# Nanobody mutations at the surface of pyrophosphatase PpaX

The target is the pyrophosphatase PpaX from Phascolarctobacterium.

Target sequence: MIRYKIYKEKFVKIRGILFDLDGTLIDTIDLIIQAFEHSFAVCLNKKMPRAELVKYFGLPLRSAMENYVDKNQVETLCAVYREFNLKYHDELIKPFPGVKETLSVLQQRGIKMAVVTSKKVPMAKRGLQCMGLETYIEAVIGCDICQHHKPHPEPMEKALSALKLKAEECLCIGDSPFDLQSGQAAGCYGTAAVSYTSFDWQEMLDEGNPTYILKEMPDLIKIIDDLNNKH

Starting nanobody, numbered sequentially along the chain rather than by an antibody scheme: QVQLQESGGGLVQAGGSLRLSCAASRSILKVPLMNWYRQPPGMQRELVATIFLDGVIIYADSVKGRFTISRDRARNTVYLQMNSLKPEDTGVYYCNADDDVPYEDPDGDYWGQGTQVTVSS

Computed backbone of the complex, before any changes:
Amino acid sequence: MIRYKIYKEKFVKIRGILFDLDGTLIDTIDLIIQAFEHSFAVCLNKKMPRAELVKYFGLPLRSAMENYVDKNQVETLCAVYREFNLKYHDELIKPFPGVKETLSVLQQRGIKMAVVTSKKVPMAKRGLQCMGLETYIEAVIGCDICQHHKPHPEPMEKALSALKLKAEECLCIGDSPFDLQSGQAAGCYGTAAVSYTSFDWQEMLDEGNPTYILKEMPDLIKIIDDLNNKH
Amino acid sequence: QVQLQESGGGLVQAGGSLRLSCAASRSILKVPLMNWYRQPPGMQRELVATIFLDGVIIYADSVKGRFTISRDRARNTVYLQMNSLKPEDTGVYYCNADDDVPYEDPDGDYWGQGTQVTVSS
Repeated sequence: MIRYKIYKEKFVKIRGILFDLDGTLIDTIDLIIQAFEHSFAVCLNKKMPRAELVKYFGLPLRSAMENYVDKNQVETLCAVYREFNLKYHDELIKPFPGVKETLSVLQQRGIKMAVVTSKKVPMAKRGLQCMGLETYIEAVIGCDICQHHKPHPEPMEKALSALKLKAEECLCIGDSPFDLQSGQAAGCYGTAAVSYTSFDWQEMLDEGNPTYILKEMPDLIKIIDDLNNKH
Repeated sequence: QVQLQESGGGLVQAGGSLRLSCAASRSILKVPLMNWYRQPPGMQRELVATIFLDGVIIYADSVKGRFTISRDRARNTVYLQMNSLKPEDTGVYYCNADDDVPYEDPDGDYWGQGTQVTVSS
């Protein structure tokens, strides 16, 4: 028996990625801002500065609206917001530059990909379909199929189960601290923050503690290549 | 406020067909989304199909080409035609009326009690 090196350095092999949707893969900023503006204009005859509205990104809609009206009126604000959101969704959402190309490259390399989102599954799938991304995404985990929400690990754990991967084989990518915290709680190998987030950047770093920073989605290709190939 | 009643479930052999019905107690003309979910044995609930108010339809990849969602506005009923059934399609199928368009409040939803579909090999 020919003895060759019996000890091999252990490599991390990344086999999967768990993506947030809004603000990470799909640019929904104009849709959200306009839906808020519409609701405040229609319901309250109020014009809100866009800088004020950005503070509520990533929060539940009802929680955001409760800052402006009593419980009796909050449902009306939410209903007007939701009607606008559905009506103009397909028109106002946009791809982030390089996302589709990146997902295509990663799929060709055998990387499994899932979406883990605070949206409900039907709207998440509608957005993916509208942007031509659905064929790259093997699973969509929305809030409607979870008992617990980000930063709790359950949404990420459901995605891992759907992909049939261990957390240590996956990266988690998002635009909010809750995305990164959820991935960390699930035991993902690492987390990446997108720098084009609407979230306060210092708070993103302090609360999210990302392993990697992506200036654009194609940066992910190099990170995965470096991890999987050592070069 | 809206009550949903599923029917049409049962036992069927692989390769067979079933048609599920979801009757609504009130008009569904303005409900933004009507959905079918299923819960396989020992697994979590998953989306099967959606029909949006504007007519857009979404299917789970596992059922695309085999299942068809449709709506009869006159009867206040949503259907799921399930063809070429597989053992993996076994589960409790739930109708859902989602009056709370995207984000965040599951308390705005209306759910049926579910109907069992069992596909034998």

All structures and binding outcomes here come from computational prediction, and none has been measured.

## CDR3 and the target's R62, R82 and K120

The first mutant combines Y103→F, D107→E and G108→Y in the binder's CDR3, and is predicted to be tolerated, with about the same affinity as the start. Y103 only brushes the target's D22 and I32, and F103 has no consistent partner. The other two positions, previously out of contact, now reach the target: E107 forms a salt bridge with R62, while Y108 hydrogen-bonds to R62 and rests against R62, E75 and R82. These added contacts bring no net gain, so the starting design remains the reference, the best design so far and the basis for the next mutant.

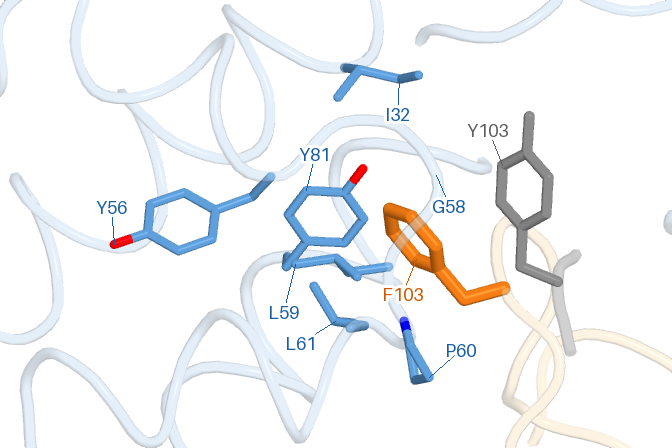
Y103→F near target I32, L59, P60, L61 and Y81, with the old side chain in gray, the new one in orange and target residues in blue. The close-ups each come from a single predicted structure, whose polar contacts are dashed; a bond that most other predictions lack is treated as absent in the text.

With I57→L in CDR2 and D99→Q and G108→Y in CDR3, predicted affinity is higher. None of the original residues has a stable contact. Now L57 grazes the target's Q129, Q99 grazes R82, and Y108 lies against K120, whose long aliphatic stem can suit an aromatic ring. The binder also shifts, so that its Y37 stops packing against target D144 and its D100 loses both packing and a salt bridge with target R82. With three mutations and a changed pose, the gain cannot be assigned to one residue. This mutant becomes the reference.

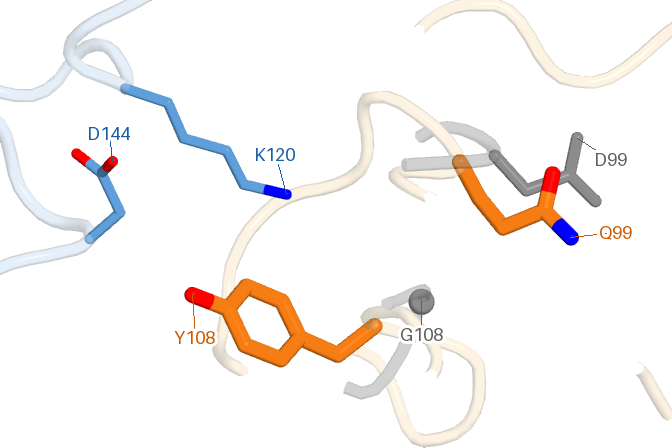
G108→Y and D99→Q, shown with target K120 and D144.

## The CDR1 and CDR2 face around target P122 and R126

N35→H, alone in CDR1, is predicted to be damaging. The asparagine makes only glancing contact with the target's P122, whereas the histidine packs against it. Elsewhere, binder D100 returns to target R82 and binder E104 gains a salt bridge with target R62. The contact gains do not explain the result, though the larger ring may fit poorly beside the proline. N35 stays.

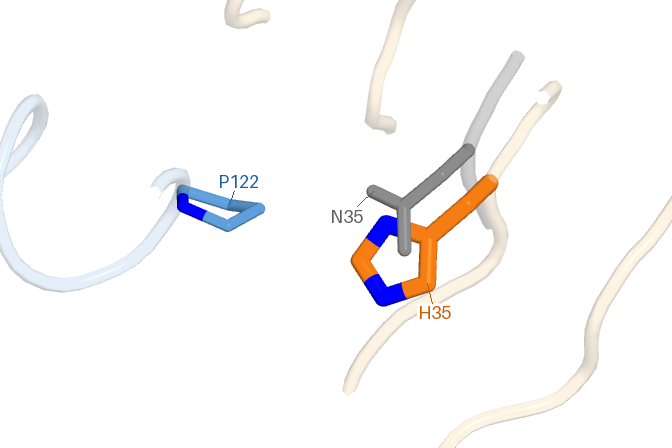
N35→H beside target P122.

Predicted affinity is much lower for the CDR2 pair D54→G and I58→V. In the reference, D54 forms a salt bridge with the target's R126, and I58 lies along K125 and R126. The mutant cannot be placed reliably on the target, so its contacts are unknown. Glycine removes the charge and valine shortens the hydrophobic side chain, which plausibly loosens the hold on this basic helix in two ways. Neither mutation is kept.

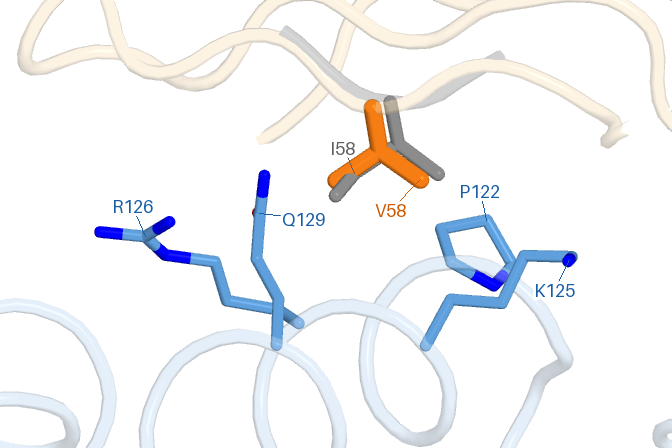
I58→V with target P122, K125, R126 and Q129.

F52→K and D54→F in CDR2, together with D98→K in CDR3, are predicted to be severely damaging. Binder F52 normally sits among the target's L86, P122, M123 and R126, D54 pairs with R126, and D98 both packs against K120 and forms a salt bridge with it. Again no trustworthy arrangement emerges. The mutations put a charge into a largely hydrophobic site, remove the acid facing R126 and set a lysine opposite a lysine. Any of these could account for the loss, and the reference is unchanged.

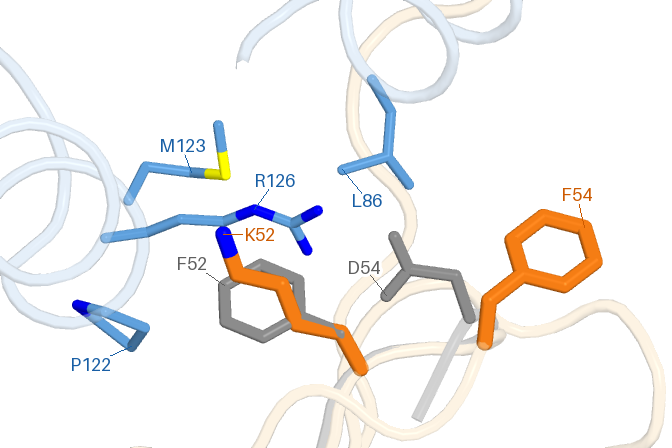
F52→K and D54→F laid onto the reference pose, with target L86, P122, M123 and R126.

The combination N35→D, D54→N and D98→R also gives much lower predicted affinity and is discarded. Its binding geometry is too uncertain to read contacts from. N35→D introduces a charge next to the target's P122, D54→N keeps the shape but removes the charge facing R126, and D98→R reverses the charge facing K120. Every replacement of D54 accompanies a large predicted loss, which suggests that the acid matters, although it is never mutated alone.

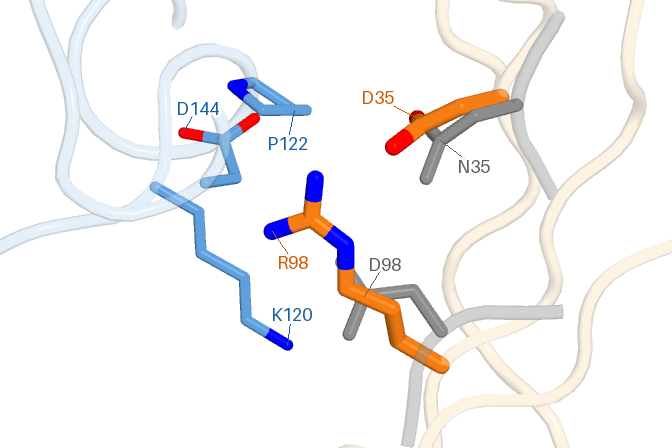
D98→R and N35→D laid onto the reference pose, with target K120, P122 and D144.

## The CDR3 loop and neighbouring CDRs

Y103→F with E104→G, both in CDR3, is predicted to be advantageous. Y103 rests on the target's H149 in the reference, while F103 rests on C143. Position 104 has no lasting contact before or after, and framework Y37 regains its packing against target D144. Losing the hydroxyl may suit a less polar spot, or glycine may let the loop settle differently. Y103→F also appears in the first, neutral mutant, so it does not guarantee a gain. Both mutations enter the reference.

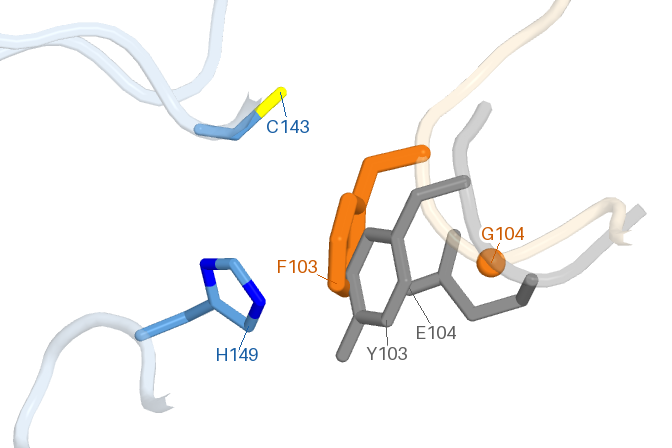
Y103→F and E104→G, shown with target C143 and H149.

V31→I in CDR1, L53→K in CDR2 and D107→E in CDR3 leave predicted affinity essentially unchanged. None of these positions holds a contact with the target in either form, which fits the neutral result. Binder P32 does lose its packing against target L86, without an evident net cost. The mutations are not carried forward.

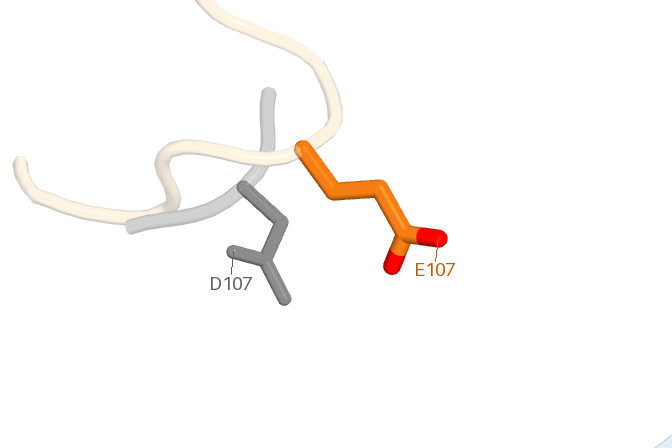
D107→E, with no target residue close enough to be drawn.

For F52→H and L57→M in CDR2 plus D109→S in CDR3, the predicted effect is strongly damaging. The mutant has no dependable placement on the target. L57 has only a marginal contact with target Q129 to lose, so the other two mutations are likelier causes. Histidine is smaller and more polar than the phenylalanine that sits among target L86, P122, M123 and R126, and serine cannot reproduce the salt bridge between D109 and target K120. The reference stands.

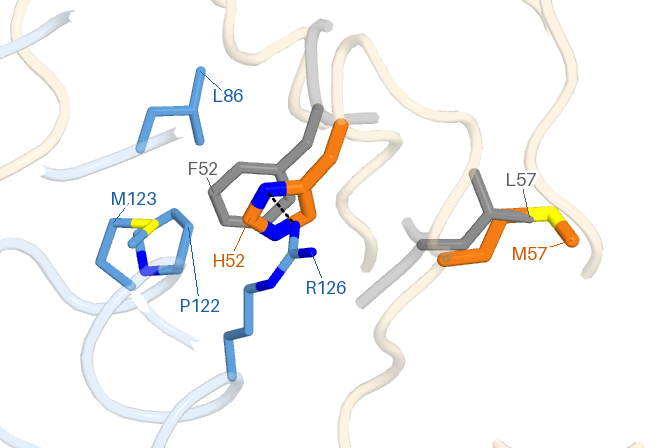
F52→H and L57→M, shown with target L86, P122, M123 and R126.

On its own, D107→E is predicted to be tolerated, with no appreciable change. Neither acid engages the target consistently in this background, so the extra methylene appears to have nothing to reach. D107 is retained.

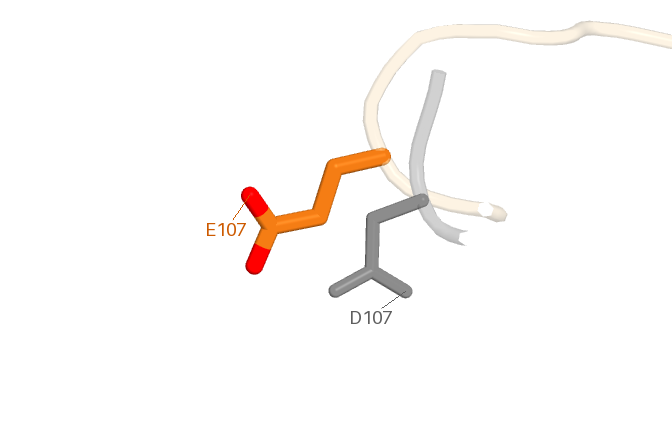
The single mutation D107→E, with no target residue within drawing range.

When L53→K is paired with D107→E, predicted affinity is lower. Neither position has a stable target contact before or after, but binder P32 again comes away from target L86. Since D107→E alone is neutral, the lysine is the likelier source of the cost, perhaps through an effect on neighbouring CDR1. That inference is limited, because the same pair with V31→I loses the same contact and is tolerated. The pair is not adopted.

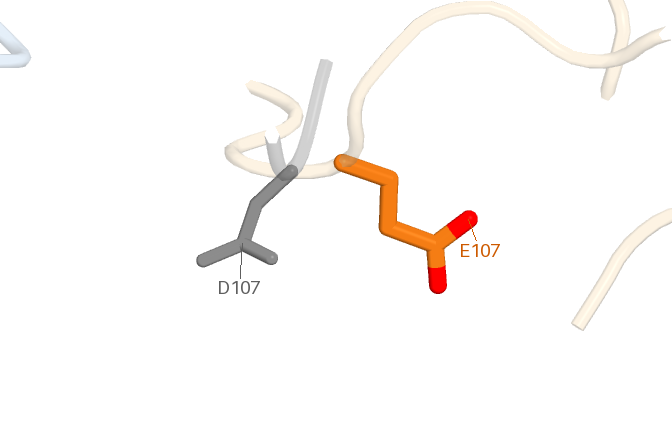
D107→E in the mutant that also carries L53→K, with no target residue near enough to show.

L57→R in CDR2, with F103→W and Y108→F in CDR3, is predicted to be highly damaging. R57 loses the leucine's faint contact with target Q129, and W103 loses the phenylalanine's packing on target C143. In the current reference, Y108 packs against target E75 and hydrogen-bonds to it. F108, lacking the hydroxyl, only skims that glutamate. The lost hydrogen bond, the bulkier ring and an added positive charge near a basic helix could each contribute. All three mutations are dropped.

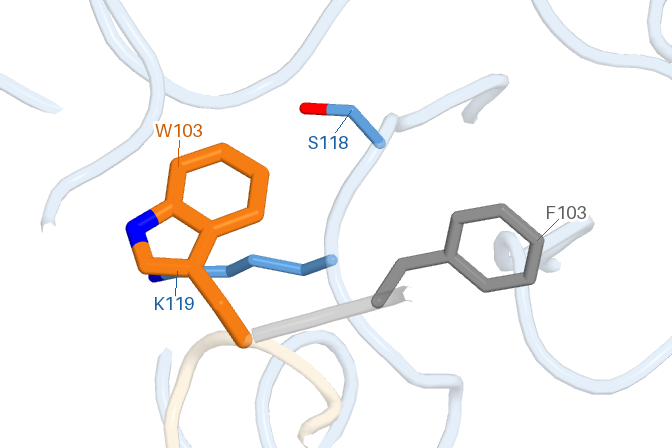
F103→W with target S118 and K119, the old binder laid onto the new pose.

## CDR1 and CDR3 near target L86 and M123

The mutant carrying L33→I in CDR1, L53→K in CDR2 and P102→G in CDR3 has higher predicted affinity. Position 33 moves its packing from the target's P122 to M123. Position 102 trades a slight contact with target R82 for a backbone-to-backbone hydrogen bond with K120. Glycine offers both flexibility and an amide hydrogen that proline lacks, either of which could allow this. Nearby, binder V101 gains packing on target L86 and M123, and F103 on target N85.

K53 still has no stable partner, and binder P32 once more loses its packing on target L86. The new contacts point toward positions 33 and 102, but neither is tested alone. All three mutations pass into the reference.

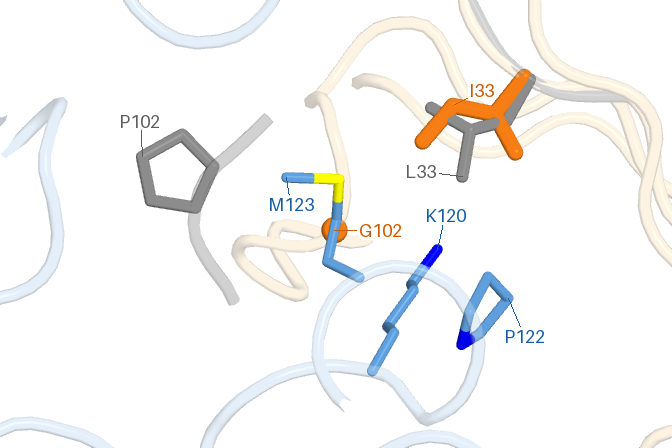
P102→G and L33→I with target K120, P122 and M123, the old binder laid onto the new pose.

P32→L, a single mutation in CDR1, is predicted to be advantageous. Where the proline is barely within reach of the target's L86, the leucine packs against both L86 and R82. A longer hydrophobic side chain seems to suit this helix face, which offers a leucine and the nonpolar stem of an arginine. CDR3 adjusts as well: V101 leaves target L86 and M123 for N85, F103 gains target L61, and D100 packs against target K120 while giving up a salt bridge it had regained with R82. The gain belongs to P32→L, though part of it may come through this rearrangement. The mutation is kept.

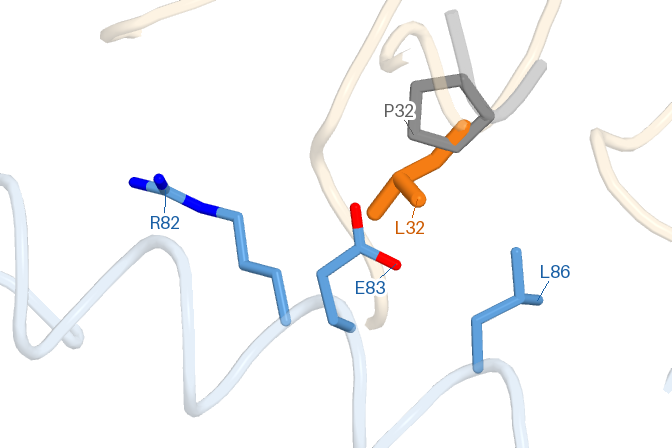
P32→L with target R82, E83 and L86.

## The complete interface

The best design overall is this P32→L mutant, with much higher predicted affinity than the start and a confidently modelled interface. It also carries L33→I, L53→K, I57→L, D99→Q, P102→G, Y103→F, E104→G and G108→Y.

Final sequence: QVQLQESGGGLVQAGGSLRLSCAASRSILKVLIMNWYRQPPGMQRELVATIFKDGVLIYADSVKGRFTISRDRARNTVYLQMNSLKPEDTGVYYCNADQDVGFGDPDYDYWGQGTQVTVSS

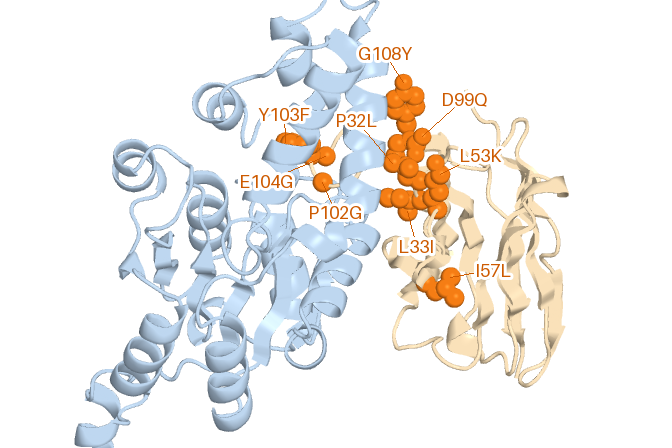
The whole final complex, with the target in pale blue, the binder in pale orange and side chains that differ from the start as orange spheres.

The predictions favor hydrophobic coverage of the target's L86, V121, P122 and M123. Binder F52 is central, supported by L32, I33, L47 and T50, while V56 and I58 lie along the helix bearing target K125 and R126. Leucine over proline at position 32 is the one gain traced to a single mutation.

Around this patch, the predictions favor acids opposite the target's basic residues: D54 for R126, and D98 and D109 for K120. In the final model, binder D105 also pairs with target R82, K53 with target E83, and D107 with target R62, although D107 sits near the like-charged target E75.

The favored CDR3 has glycines at 102 and 104, a phenylalanine at 103 against target L61 and Y81, and a tyrosine at 108 that hydrogen-bonds to target E75. In the framework, Y37 hydrogen-bonds to target D144 and Q44 rests on target K158.

The predictions argue against histidine at binder position 35. On the weaker evidence of combined mutations, they also disfavor polar or charged replacements for F52, removing or reversing the charge at 54, 98 or 109, shortening I58, and the combination of R57, W103 and F108. Added contacts alone are a poor guide on this target, since they also appear in mutants with unchanged or lower predicted affinity.